Mutations in a minibinder against a DUF2141 domain-containing protein

The surface that this binder covers is a largely nonpolar stretch of β-strands, bordered by loops that carry aromatic, aliphatic and basic side chains. It belongs to a DUF2141 domain-containing protein from Cyanobacteriota.

Target sequence: MSETSTLTIQVSGLRNANGNLCVALFNSPDGYPSNITEAIRLSSVLIETTPQVILFEELAYGTYAIVAFHDENGDSKLNTNFLGIPKEGIGFSGDPKIWRGVPAYEKVKFEFTPEEKTIGITMKYLL

The binder is a helical miniprotein of 88 residues.

Starting sequence: NNEFDPFRELAEENETFRALFYPESNEEFERELRRLIRRLRRRMRVPRRERRRMERLLRRAERALRDEAYAEALEFFLRAVRIFEANQ

All structures and effects on binding described here are computed, not measured. Each design is made from the running best, initially the starting sequence, and compared with it. Mutations always refer to the binder.

1. What does Ala71Glu/Leu74Phe in helix 5 do? It outperforms the start in silico and becomes the running best. Both positions lie against target Trp99 before and after, and Glu71 adds a salt bridge to target Lys97. That charge pairing may help, but neither mutation is tested alone.

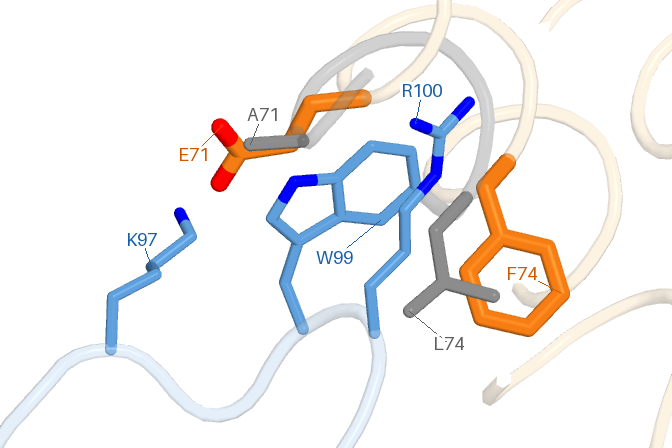
Ala71Glu/Leu74Phe near target Lys97, Trp99 and Arg100, with old side chains gray, new ones orange and target residues blue. Here and below, any dashes link polar atoms that lie close in one sampled model; the description keeps to bonds found in a majority of the models.

2. How does Pro6Met in helix 1 fare? The predicted effect is neutral, so proline stays. Methionine meets the same target residues, Phe69 and Leu78, suggesting that a longer nonpolar side chain adds little here.

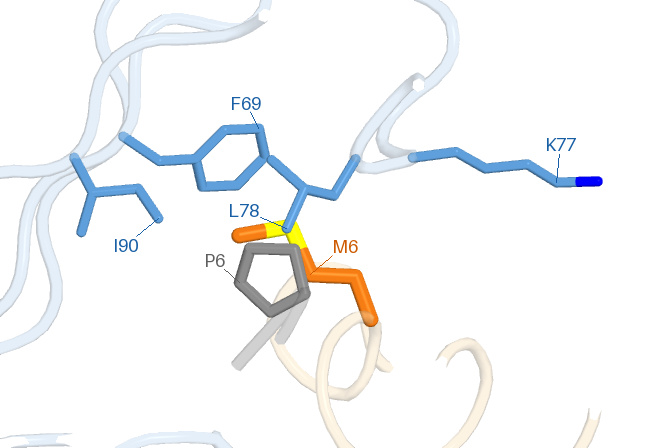
Pro6Met with target Phe69, Lys77, Leu78 and Ile90.

3. What follows from Glu75Ala/Leu78Met in helix 5? The design ties with the running best in silico and is set aside. Ala75 gives up a salt bridge to target Lys97, while Met78 keeps leucine's contacts with target Ile85 and Leu126. This bridge seems dispensable, perhaps because binder Glu71 also pairs with that lysine.

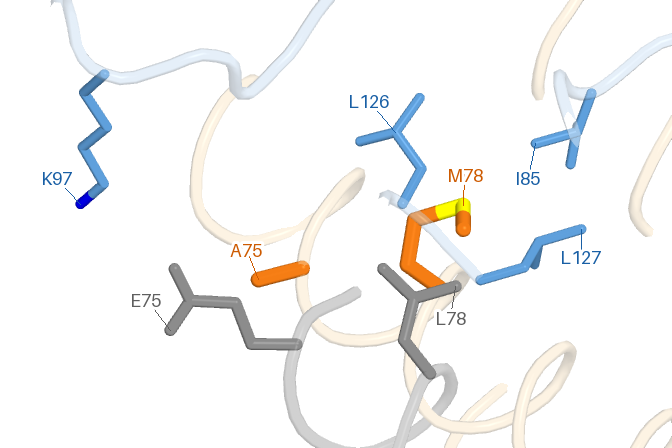
Glu75Ala/Leu78Met with target Ile85, Lys97, Leu126 and Leu127.

4. What is the effect of Glu3Pro, in the loop before helix 1? The predicted effect is positive, making this the running best. Glutamate only grazes target Ser76, whereas proline rests against both Ser76 and Cys22. Binder Asn2 and Phe7 also reach target Ile36 and Val102, respectively. The rigid ring may help seat the start of the helix.

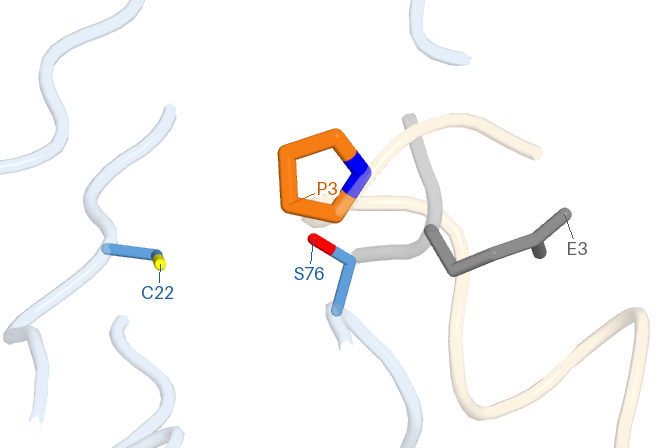
Glu3Pro with target Cys22 and Ser76.

5. How does Phe4Asp in helix 1 compare? It underperforms in silico and is dropped. Phenylalanine covers target Cys22, Val23, Ala24, Ile36, Leu42 and Ser43, mostly strand residues, while aspartate finds no lasting partner. A short, charged side chain is probably a poor match for this largely nonpolar patch.

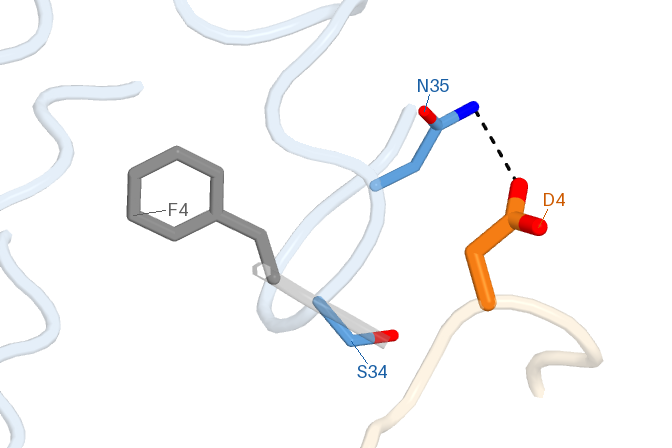
Phe4Asp near target Ser34 and Asn35, with the old binder overlaid on the new pose.

6. What happens with Phe77Tyr/Phe84Val in helix 5? The predicted effect is strongly negative, and both phenylalanines stay. Phe77 sits against target Ile85, but tyrosine only brushes Ile85 and Leu83. Val84 still meets target Phe82, while binder Leu36 and Arg43 lose target Leu83 and Phe82, respectively. The added hydroxyl, the smaller valine or both may spoil the fit around this hydrophobic loop.

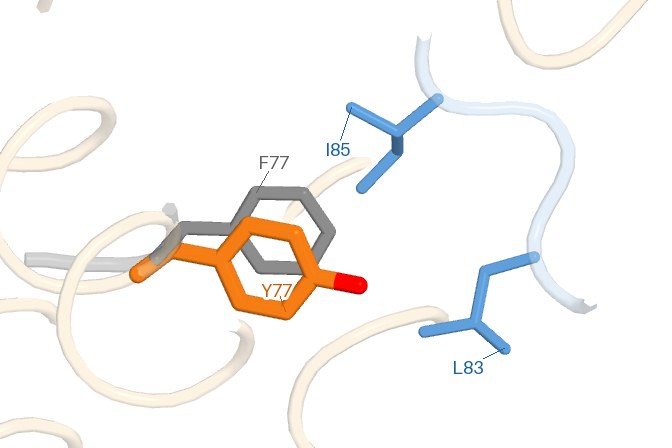
Phe77Tyr with target Leu83 and Ile85.

7. Does Glu24Pro, in the loop after helix 2, change anything? The design performs about equally in silico and is not kept. Neither side chain has a persistent contact with the target, which may explain the tolerance.

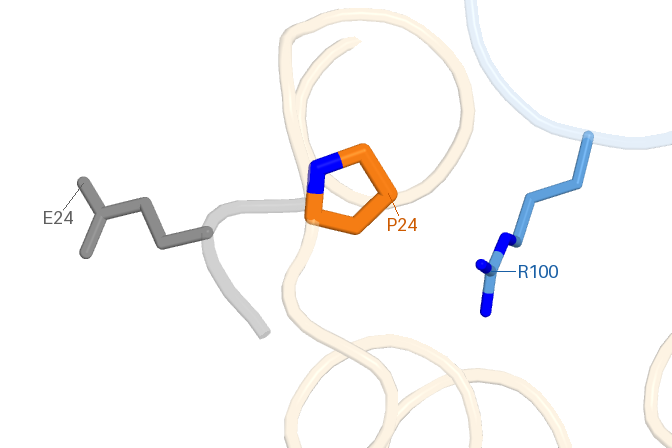
Glu24Pro near target Arg100, with the old binder overlaid on the new pose.

8. What comes of Pro23Val/Tyr70Arg, in that loop and helix 5? The pair underperforms in silico and is discarded. Proline lies against target Arg100 and tyrosine against target Trp99, but both replacements merely skim Arg100. Binder Asn26 also loses its hydrogen bond to that arginine. Lost packing or the approach of two positive charges could outweigh a new backbone hydrogen bond between binder Phe21 and target Val102.

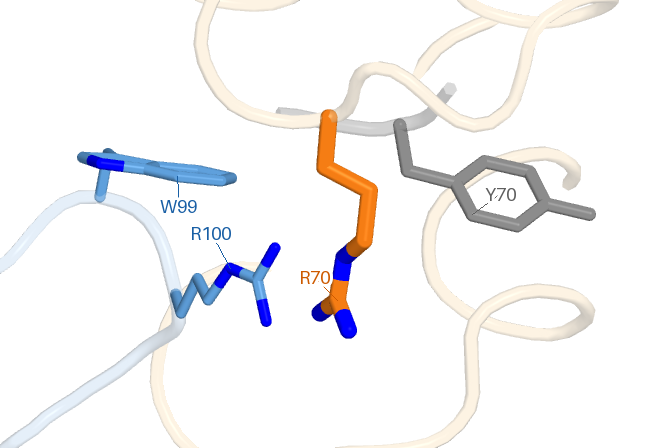
Tyr70Arg with target Trp99 and Arg100.

9. Where does Phe21Ile/Leu36Phe, in helices 2 and 3, stand? Its predicted effect is negative, so the running best is unchanged. Ile21 keeps the backbone hydrogen bond to target Gly101 but lacks the ring's contacts with target Pro86 and Leu126. Position 36 still touches target Leu83, though binder Val81 no longer does. Reduced packing at position 21 is a plausible cause, but the pair does not isolate it.

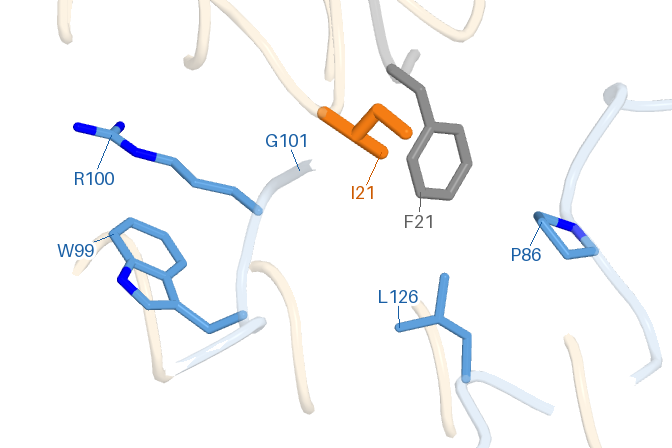
Phe21Ile with target Pro86, Trp99, Arg100, Gly101 and Leu126.

10. What does Pro3Phe/Phe4Ser do at the start of helix 1? It underperforms in silico and is not carried forward. Position 3 trades target Cys22 and Ser76 for Ile36, and Ser4 holds none of phenylalanine's contacts. A ring one position earlier apparently cannot stand in for Phe4.

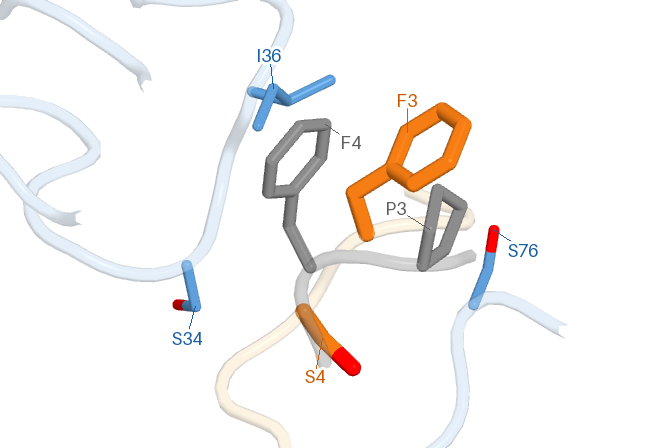
Pro3Phe/Phe4Ser near target Ser34, Ile36 and Ser76, with the old binder overlaid on the new pose.

11. How does Asn2Ser, near the amino terminus, perform? The predicted effect is neutral, and asparagine remains. Contact moves from target Ile36 to target Ser34, seemingly an even exchange for a small polar residue.

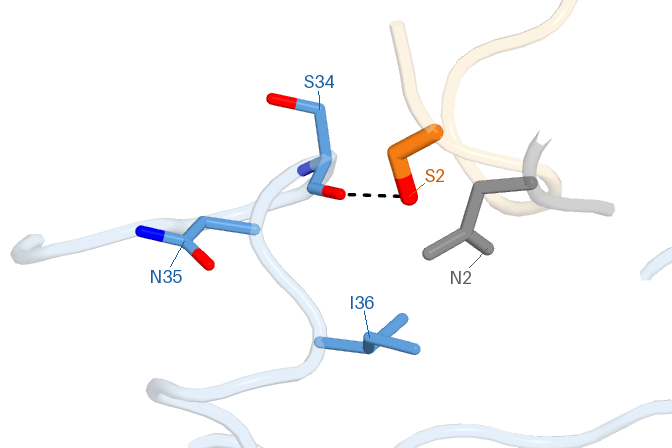
Asn2Ser near target Ser34, Asn35 and Ile36, with the old binder overlaid on the new pose.

12. What results from Ala11Phe in helix 1? This design outperforms the running best in silico and replaces it. Alanine makes no sustained contact, whereas phenylalanine reaches target Pro33, Ser34, Val67, Phe92 and Val102. The ring likely fills a mostly hydrophobic space between strands and loops, with some rearrangement of neighboring contacts.

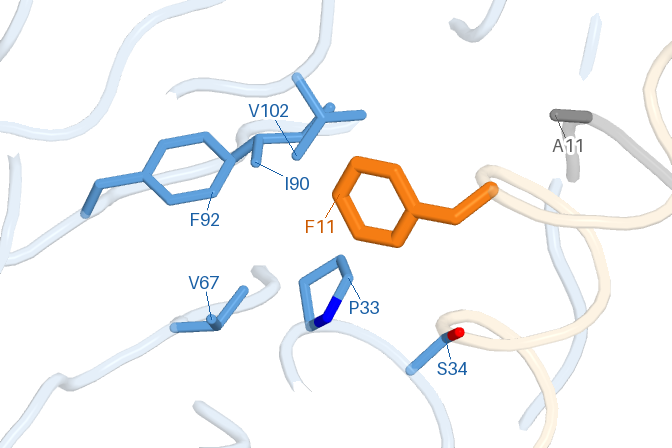
Ala11Phe near target Pro33, Ser34, Val67, Phe92 and Val102, with the old binder overlaid on the new pose.

13. How does Leu36Ser/Arg82Tyr, in helices 3 and 5, turn out? The predicted effect is negative, and neither mutation is kept. Serine scarcely reaches target Leu83, leucine's packing partner. Tyr82 stays against target Leu127 but lacks arginine's hydrogen bond to the backbone of target Leu126. Either loss could be responsible.

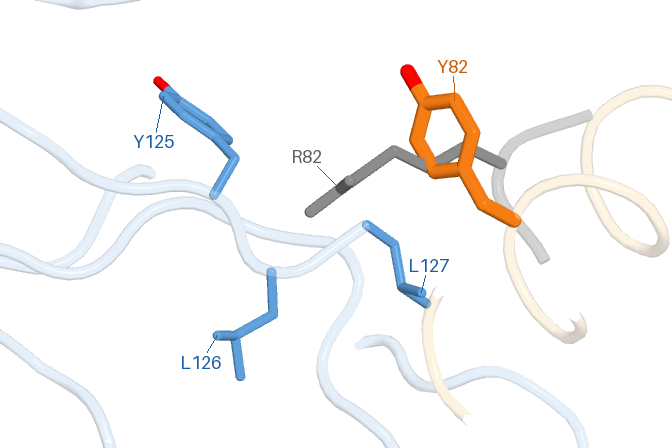
Arg82Tyr with target Tyr125, Leu126 and Leu127.

14. What about Phe4Leu/Glu85Leu, in helices 1 and 5? The design underperforms in silico and is dropped. Leu4 retains target Ile36 and Leu42 but misses Cys22, Val23, Ser43 and Ser44, while Leu85 cannot make glutamate's hydrogen bond to target Asn81. Position 4 may need a broad ring as well as hydrophobicity, although the second mutation clouds that inference.

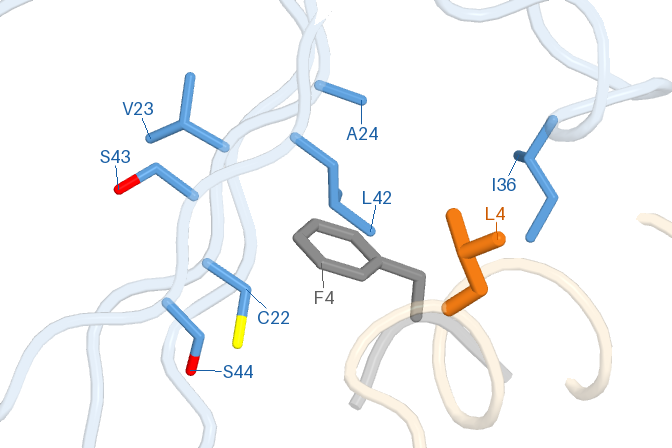
Phe4Leu with target Cys22, Val23, Ile36, Leu42, Ser43 and Ser44.

15. What is the outcome of Phe7Ala/Leu10Asp in helix 1? It underperforms by a wide margin in silico and is discarded. Phe7 covers target Cys22, Ser34, Val67, Ala68 and Phe69, and Leu10 meets target Leu78, Pro86 and Ile90. Neither replacement keeps a stable contact, the binder shifts, and its Phe4 leaves target Ile36 and Leu42. Together, the two original side chains appear to anchor the helix.

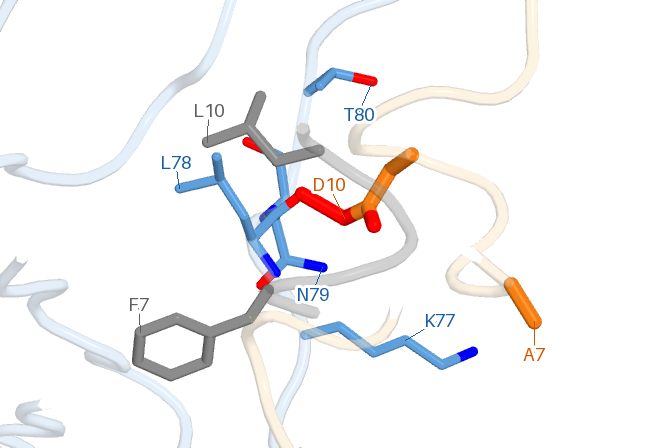
Phe7Ala/Leu10Asp near target Lys77, Leu78, Asn79 and Thr80, with the old binder overlaid on the new pose.

16. How does Pro6Gln/Asn26Asp, in helices 1 and 3, compare? The predicted effect is neutral, leaving the running best in place. Gln6 keeps proline's contacts with target Phe69, Ser76 and Lys77 and adds a hydrogen bond to target Asp71. Asp26 turns a hydrogen bond with target Arg100 into a salt bridge. These polar interactions may only repay the cost of displacing water.

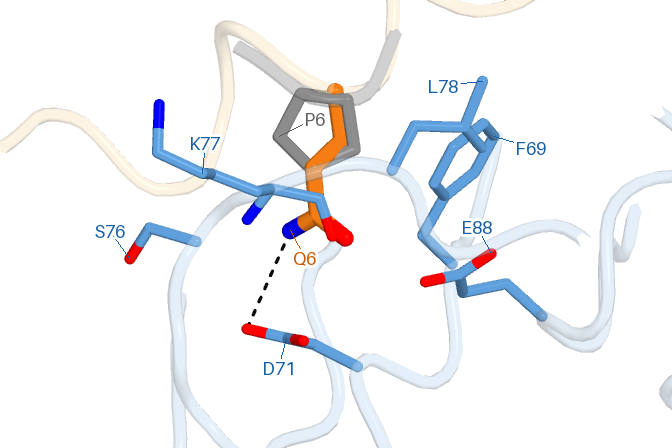
Pro6Gln with target Phe69, Asp71, Ser76 and Lys77.

17. What does Leu36Tyr/Phe74Leu, in helices 3 and 5, do? It outperforms in silico and becomes the running best. Position 36 still meets target Leu83, and position 74, back to leucine, still meets target Trp99, so the direct contacts do not explain the gain. Elsewhere, binder Thr16 and Val81 pick up target Ile85, and binder Phe7 picks up target Ala24. The overall fit may be closer, but neither mutation can be credited alone.

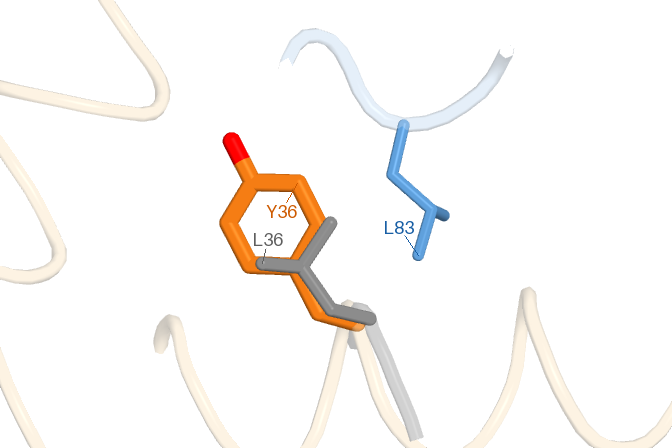
Leu36Tyr with target Leu83.

18. What follows from Phe21Tyr in helix 2? The design is about level in silico, so phenylalanine stays. Tyrosine preserves the backbone hydrogen bonds to target Arg100 and Gly101 and the contact with Leu126, and also touches target Trp99. Either ring seems to suit the site.

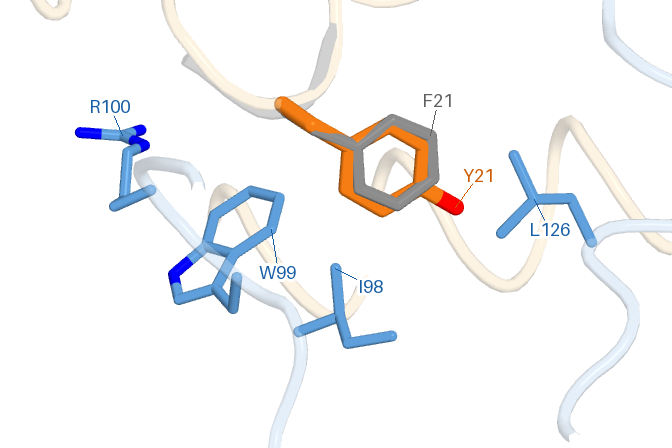
Phe21Tyr with target Ile98, Trp99, Arg100 and Leu126.

The overall best is design 17, which carries Glu3Pro/Ala11Phe/Leu36Tyr/Ala71Glu relative to the start. It far outperforms the start in silico, and its interface is predicted with confidence.

Final sequence: NNPFDPFRELFEENETFRALFYPESNEEFERELRRYIRRLRRRMRVPRRERRRMERLLRRAERALRDEAYEEALEFFLRAVRIFEANQ

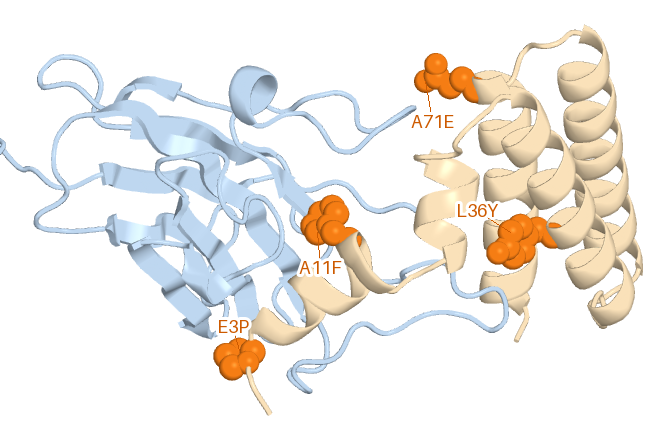
The whole final complex, with the target pale blue, the binder pale orange and the side chains of Glu3Pro/Ala11Phe/Leu36Tyr/Ala71Glu as orange spheres.

Against this target, the predictions favor a large hydrophobic face on binder helix 1, where Phe4, Phe7, Leu10 and Phe11 cover the strands and adjoining loops, with Pro3 just ahead. Single mutations support Pro3, Phe4 and Phe11, while Phe7 and Leu10 are supported as a pair.

Around the target loop from Asn81 to Ile85, the favored binder offers Tyr36, Phe77 and Phe84 for packing and Glu85 for a hydrogen bond. Along target Lys97 to Gly101, it offers an aromatic residue at 21, Tyr70 and an acidic Glu71, and its Arg82 bonds to the backbone of target Leu126. These preferences rest mostly on paired mutations and are less certain.

The predictions argue against small or charged residues on the hydrophobic face of helix 1 and, more tentatively, against giving up the rings at binder positions 21, 70 and 84 or adding a hydroxyl at 77. The substitutions tried at binder positions 2, 6, 24, 26, 75 and 78 make little predicted difference, even when they add a polar interaction.